Client: Which surface of the target does this binder cover?

Consultant: The target is H/ACA ribonucleoprotein complex subunit 2 from Aspergillus. The binder covers a mostly helical face, where nonpolar side chains lie among charged and polar ones, along with part of a loop near the N-terminus.

Client: Here is the target sequence: MRPVFDAVCPMADETLTQEILDLLQQCTQNQQVKKGANEATKSVKHGLSELIVLAGNTDPLAILLHIPALCESKNVPYIFVPSRLALGRACGVKRGVIAVSINSSEASELAAQIRSLKDKKERLAI

And here is the starting design, a 65-residue minibinder: SEEMFEEIRARIRELAGGDPELLRDLMALRKIVRRIYEANPGVMSDEDAEQLFDAAAEGLVEIAN

Co-folded model of the target and the binder:
Amino acid sequence: MRPVFDAVCPMADETLTQEILDLLQQCTQNQQVKKGANEATKSVKHGLSELIVLAGNTDPLAILLHIPALCESKNVPYIFVPSRLALGRACGVKRGVIAVSINSSEASELAAQIRSLKDKKERLAI
Amino acid sequence: SEEMFEEIRARIRELAGGDPELLRDLMALRKIVRRIYEANPGVMSDEDAEQLFDAAAEGLVEIAN
Repeated sequence: MRPVFDAVCPMADETLTQEILDLLQQCTQNQQVKKGANEATKSVKHGLSELIVLAGNTDPLAILLHIPALCESKNVPYIFVPSRLALGRACGVKRGVIAVSINSSEASELAAQIRSLKDKKERLAI
Repeated sequence: SEEMFEEIRARIRELAGGDPELLRDLMALRKIVRRIYEANPGVMSDEDAEQLFDAAAEGLVEIAN
């Protein structure tokens, strides 16, 4: 039996999910994305992460929960999307990806879009 | 149950081994697991919550290495 996440951790609705995946595709082309649980973890620990995106259909759930814990401990925003395969495709891989980190770039025109997603995530957490 | 989450707190002290950053990270994990448990009444048992905490805690311990 799989627990329901959305009451505990912010799950993006269909519209926000598509915005996140579209932005991830652009951030990947701009080399601002670290993909995979290990790389996302390092980015959070080292203060490089602007936003963490996690897959809500990760199985077993336990393999990713240390990442939300680190995010809350370090005050890094995080949000769930429903599908690890969609997350992987947005990052340019054919396999599922359970976690990605969007890292900051001062020179990037994507900064406003990243800020907009962070603002939308904050409204979900209320 | 409250008793189960107090047992997890005691386990956190053992796992942290005096590392205050790891302690803080493990307490954040406990809070997340508690929220999941409380959001899933009748679905997630105390044993399920303990197993979820223990498995996820391994990731935090490895990061602290």

How do they meet?

Consultant: Every structure and outcome here comes from computation, so the verdicts reflect predicted interfaces and not measured affinities. On binder helix 2, Ala28, Leu29, Ile32 and Ile36 cover the target around Leu65, Pro68 and Ala69, while Glu21, Asp25 and Arg35 make polar contacts with target Lys74, Ser73 and Glu72, respectively. On helix 3, Leu52 meets target Leu61, Ala62 and Leu65, and binder Leu60 and Ile63 lie against target His66.

Client: What does Ala56→Gly do in the first round?

Consultant: Predicted binding stays about the same. This helix 3 alanine only grazes target Ala62, Leu65 and His66, and glycine keeps a faint contact with His66. The methyl group seems to contribute little. The starting design remains the incumbent, the best design so far and the base for the next replacement.

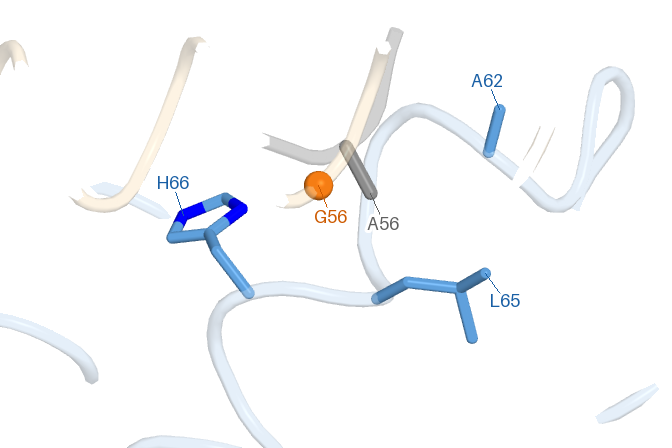
Binder Ala56→Gly, with the old side chain in gray, the new residue in orange, and target Ala62, Leu65 and His66 in blue. Here and below, any dashes link polar atoms that lie close in one sampled model; the discussion ignores those that don't recur across predictions.

Client: What about Gly59→Lys?

Consultant: It is predicted to improve binding. Glycine, on helix 3, hardly reaches target His66, whereas lysine rests against it. The long side chain probably covers more of the ring, and lysine also suits a helix better than glycine. Lys59 is carried forward.

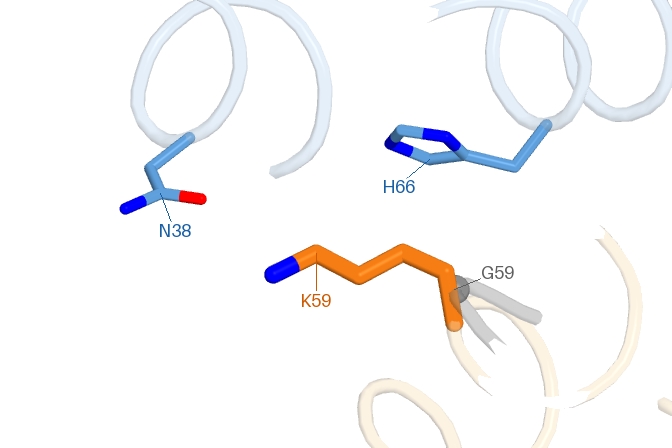
Binder Gly59→Lys beside target Asn38 and His66.

Client: And Arg35→His?

Consultant: Expected affinity is essentially unchanged. Arginine, on helix 2, forms a salt bridge with target Glu72 and touches Val8. Histidine lies against target Ala7 and Val8 and hydrogen-bonds to the Ala7 backbone, while binder Ile32 loses contact with Glu72. The new loop contacts may offset the losses. The incumbent keeps Arg35.

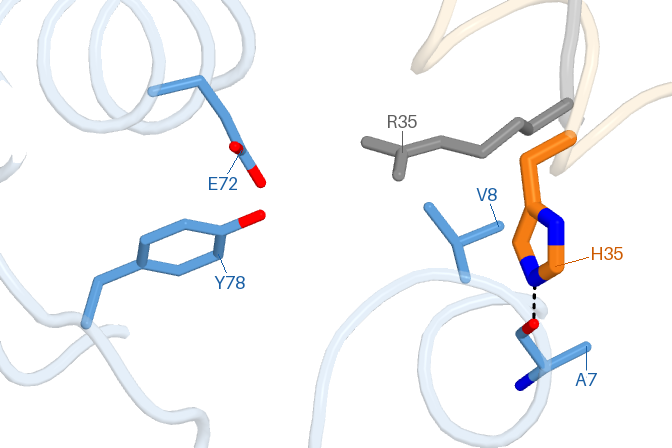
Binder Arg35→His with target Ala7, Val8, Glu72 and Tyr78.

Client: How does Leu60→Asn fare?

Consultant: That design is less likely to bind, by the model. Leucine reaches from helix 3 to target His66 and Leu70, but asparagine retains only His66. A small polar amide is probably a poor substitute for hydrocarbon beside Leu70, and Leu60 stays.

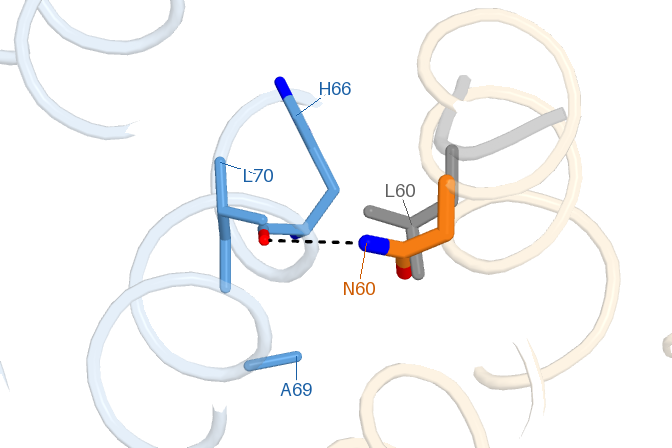
Binder Leu60→Asn near target His66, Ala69 and Leu70.

Client: What happens with Leu29→Asp?

Consultant: It is expected to reduce affinity sharply. Leucine, on helix 2, sits against target Leu65 and Ala69. The variant has no reliable predicted placement, so its contacts cannot be described. A likely cause is the cost of burying a carboxylate against nonpolar side chains. The incumbent stands.

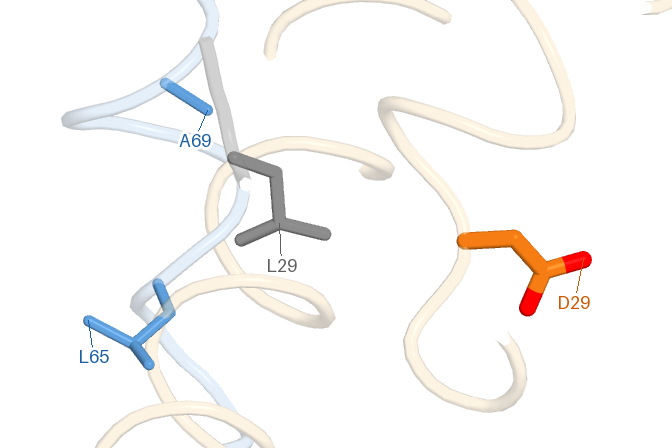
Binder Leu29→Asp, superimposed on the earlier design's pose, with target Leu65 and Ala69.

Client: And Leu60→Gln?

Consultant: This is predicted to impair binding severely. Glutamine still lies against target His66 and adds a hydrogen bond to its backbone, but gives up Leu70. Elsewhere, binder Ile63 gains contact with target His66, and binder Ala56 loses target Leu65. Both amides at position 60 forfeit Leu70, which suggests that this nonpolar contact matters more than an added hydrogen bond. Leucine is retained.

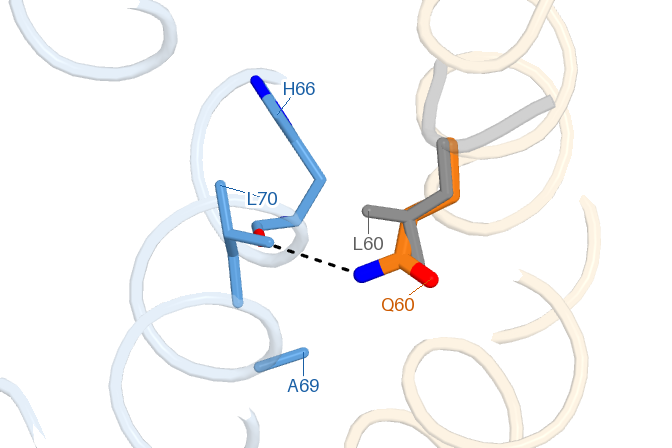
Binder Leu60→Gln near target His66, Ala69 and Leu70.

Client: What comes of the round with Leu29→Thr + Ile32→Gln?

Consultant: By the model, the pair is far less likely to bind. Thr29 loses target Leu65 and only brushes Ala69. Ile32, a turn along helix 2, covers target Leu65, Pro68, Ala69 and Glu72 in the incumbent; glutamine keeps Pro68 and hydrogen-bonds to target Tyr78. Thinner nonpolar coverage is a plausible cause, though the blame cannot be divided between the replacements. Neither is kept.

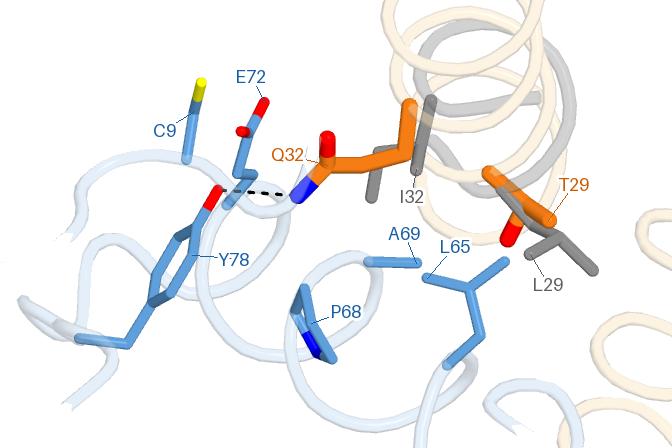
Binder Leu29→Thr + Ile32→Gln with target Cys9, Leu65, Pro68, Ala69, Glu72 and Tyr78.

Client: How about Asp25→Lys + Ile32→Thr?

Consultant: Together they are expected to reduce affinity greatly. In the incumbent, Asp25 on helix 2 hydrogen-bonds to target Ser73, and Ile32 covers the patch around target Pro68. The variant's position is too uncertain to assign contacts. Lysine might be repelled by nearby target lysines, and threonine offers less nonpolar surface, but either could dominate. Both are dropped.

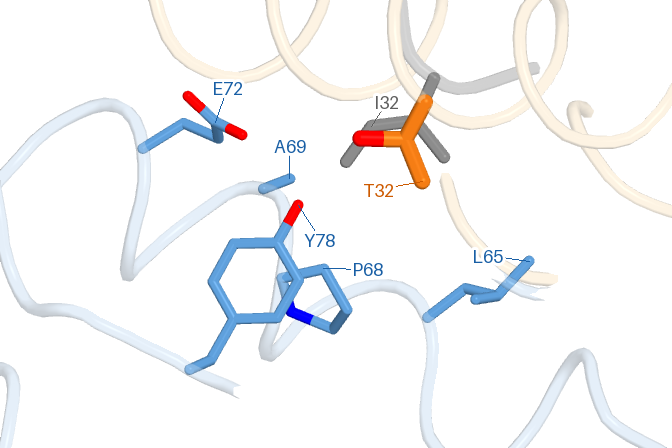
Binder Ile32→Thr with target Leu65, Pro68, Ala69, Glu72 and Tyr78.

Client: What does Arg24→Gln do?

Consultant: The design is about as likely to bind as before, by the model. Arginine, on helix 2, skims target Ser73, and glutamine hydrogen-bonds to that residue's backbone. Such a bond may gain little if it merely replaces one with water. Arg24 stays.

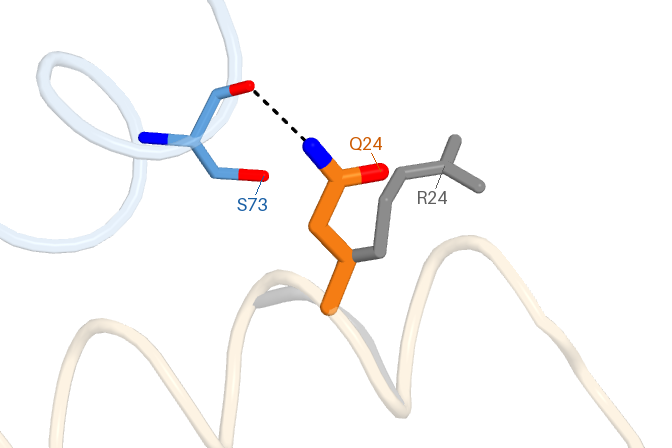
Binder Arg24→Gln beside target Ser73.

Client: And Leu52→Met?

Consultant: That replacement is expected to enhance affinity. In the incumbent, this helix 3 leucine contacts target Ala62 and Leu65; methionine contacts Leu61 and Leu65. Its longer, flexible chain may settle more comfortably against those leucines while keeping the contact nonpolar. Met52 joins Lys59 in the incumbent.

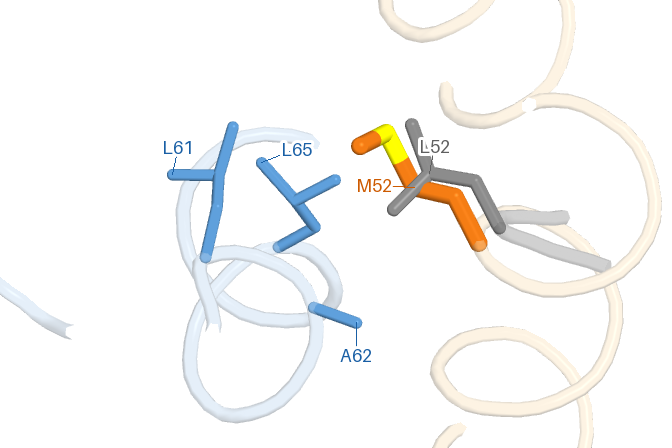
Binder Leu52→Met with target Leu61, Ala62 and Leu65.

Client: What about Ile36→Trp + Leu60→Ile?

Consultant: The combination is predicted to impair binding. On helix 2, tryptophan keeps isoleucine's contacts with target Val8 and Leu65 and adds Leu61 and Phe80. Binder Ile60 holds target His66 but loses Leu70, which binder Asp25 now touches. That loss echoes the other replacements of Leu60, although tryptophan's bulk could also be responsible. Despite the added contacts, neither is carried forward.

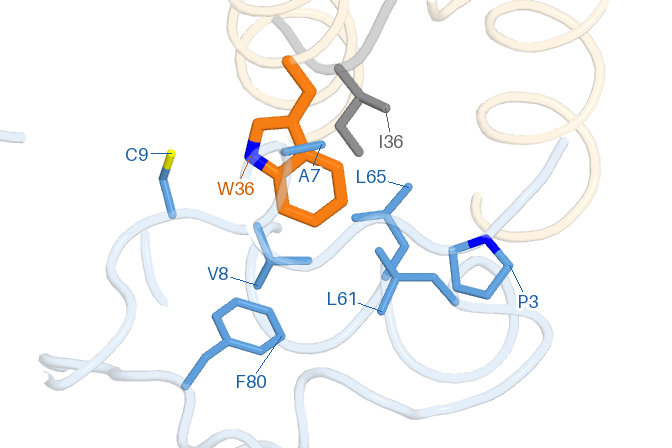
Binder Ile36→Trp among target residues including Val8, Leu61, Leu65 and Phe80.

Client: How does Asp25→Glu + Met52→Leu turn out?

Consultant: Predicted binding is little changed. Glu25 trades the hydrogen bond to target Ser73 for a salt bridge with Lys45 and contact with Leu70, and binder Glu21 also pairs with Lys45. The restored Leu52 touches target Ala62 as well as methionine's partners, Leu61 and Leu65. The new charge pairs might compensate for giving up methionine, but this round does not separate the effects. The incumbent keeps Asp25 and Met52.

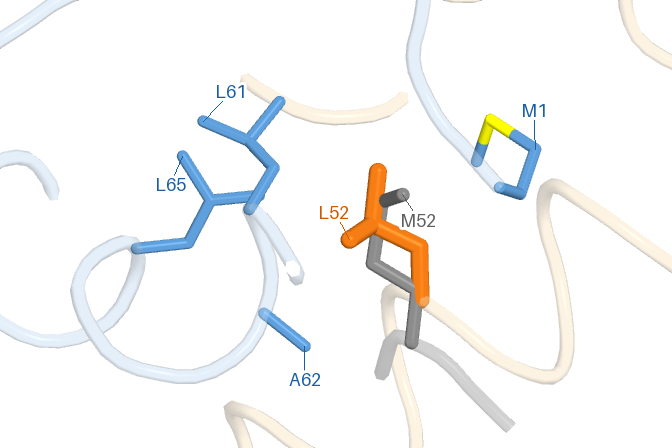
Binder Met52→Leu with target Met1, Leu61, Ala62 and Leu65.

Client: And Leu29→Ile?

Consultant: It makes the design much less likely to bind, by the model. Isoleucine keeps target Ala69 but loses Leu65. It matches leucine in size and is also nonpolar, so shape is the likely issue: branching next to the backbone seems to leave it short of Leu65. Leu29 remains.

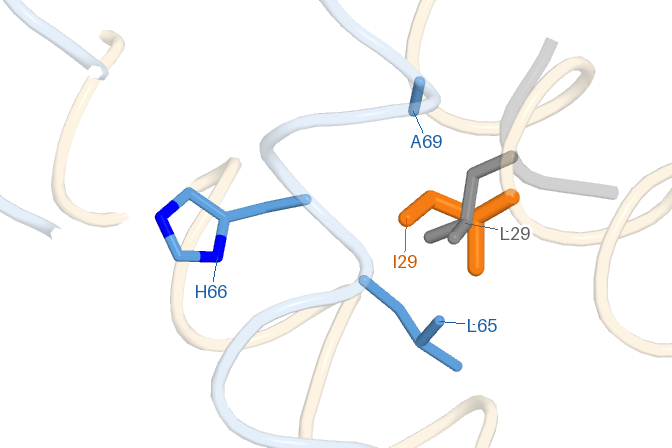
Binder Leu29→Ile near target Leu65, His66 and Ala69.

Client: What happens with Ile12→Val + Ala55→Val?

Consultant: The pair is predicted to improve binding. Position 12, on helix 1, has no consistent target contact with either side chain. On helix 3, Ala55 scarcely meets target Ala62, while valine sits firmly against it. Filling that space is the more visible explanation, but an effect of Val12 on the binder's own fold cannot be excluded. Both enter the incumbent.

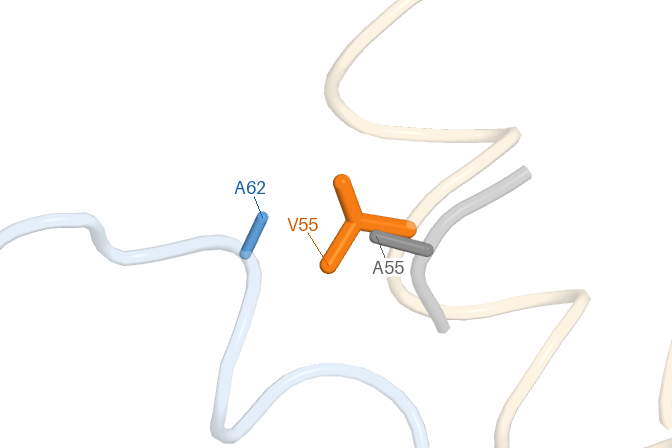
Binder Ala55→Val beside target Ala62.

Client: How about Ala28→Ser + Ile32→Thr?

Consultant: These are expected to reduce affinity by a wide margin. Serine preserves alanine's contact with target Ala69 and adds a hydrogen bond to its backbone. Threonine loses target Pro68 and Ala69 and only grazes Glu72. Binder Asp25, Ile36 and Asn40 gain contacts with target Leu70, Val8 and Val4, respectively, without rescuing the design. Losing Ile32 is the likelier cause, though it is not tested alone. The incumbent is unchanged.

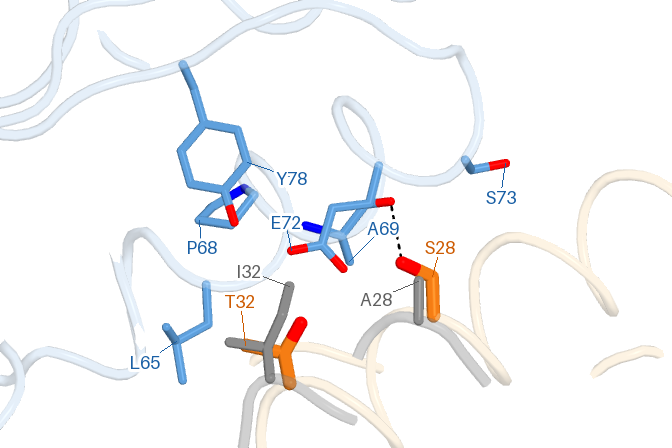
Binder Ala28→Ser + Ile32→Thr with target Leu65, Pro68, Ala69, Glu72, Ser73 and Tyr78.

Client: And Leu29→Ile + Lys31→Arg?

Consultant: This variant is less likely to bind, by the model. Arginine preserves lysine's salt bridge from helix 2 to target Glu72, and binder Ile63 gains contact with target His66. Ile29 again keeps target Ala69 and loses Leu65, which probably explains the decline, given its earlier result alone. The decline is milder here, but the incumbent also differs, so arginine cannot take the credit. Neither is adopted.

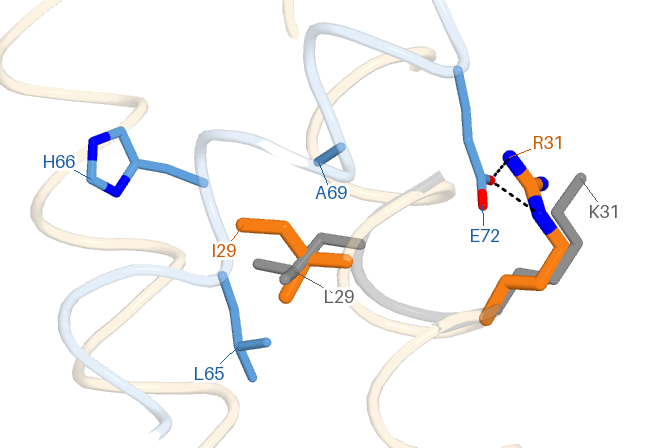
Binder Leu29→Ile + Lys31→Arg with target Leu65, His66, Ala69 and Glu72.

Client: Which design comes out best overall?

Consultant: The one carrying Ile12→Val + Leu52→Met + Ala55→Val + Gly59→Lys. By the model, it is far more likely to bind than the starting design, and its interface is predicted with confidence. Its sequence is: SEEMFEEIRARVRELAGGDPELLRDLMALRKIVRRIYEANPGVMSDEDAEQMFDVAAEKLVEIAN

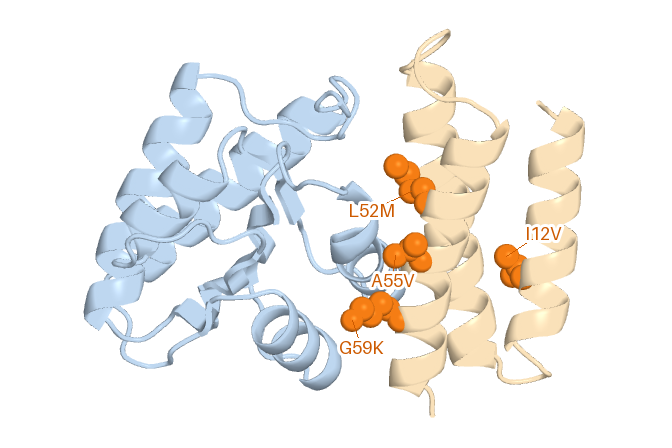
The whole final complex, with the target in pale blue, the binder in pale orange, and side chains that differ from the start as orange spheres.

Client: So what does this target want from a binder?

Consultant: The predictions favor well-fitted nonpolar side chains along the target's helical stretch from Leu61 to Leu70. On the binder, that means leucine at 29 to span target Leu65 and Ala69, and leucine at 60 to reach target His66 and Leu70. Isoleucine at 32 appears to suit target Pro68 and Ala69, though that evidence comes from paired replacements. On helix 3, the predictions prefer methionine at 52 against target Leu61 and Leu65, lysine at 59 against His66, and probably valine at 55 against Ala62.

Around this core, binder Glu21 pairs with target Lys74, binder Asp25 with target Ser73, and binder Lys31 and Arg35 with target Glu72. The polar rim looks more tolerant, accepting glutamine at 24 or histidine at 35 with little predicted change. The predictions argue against polar side chains at 29, 32 and 60, against treating isoleucine as interchangeable with Leu29, and against giving up central nonpolar contact in exchange for a hydrogen bond.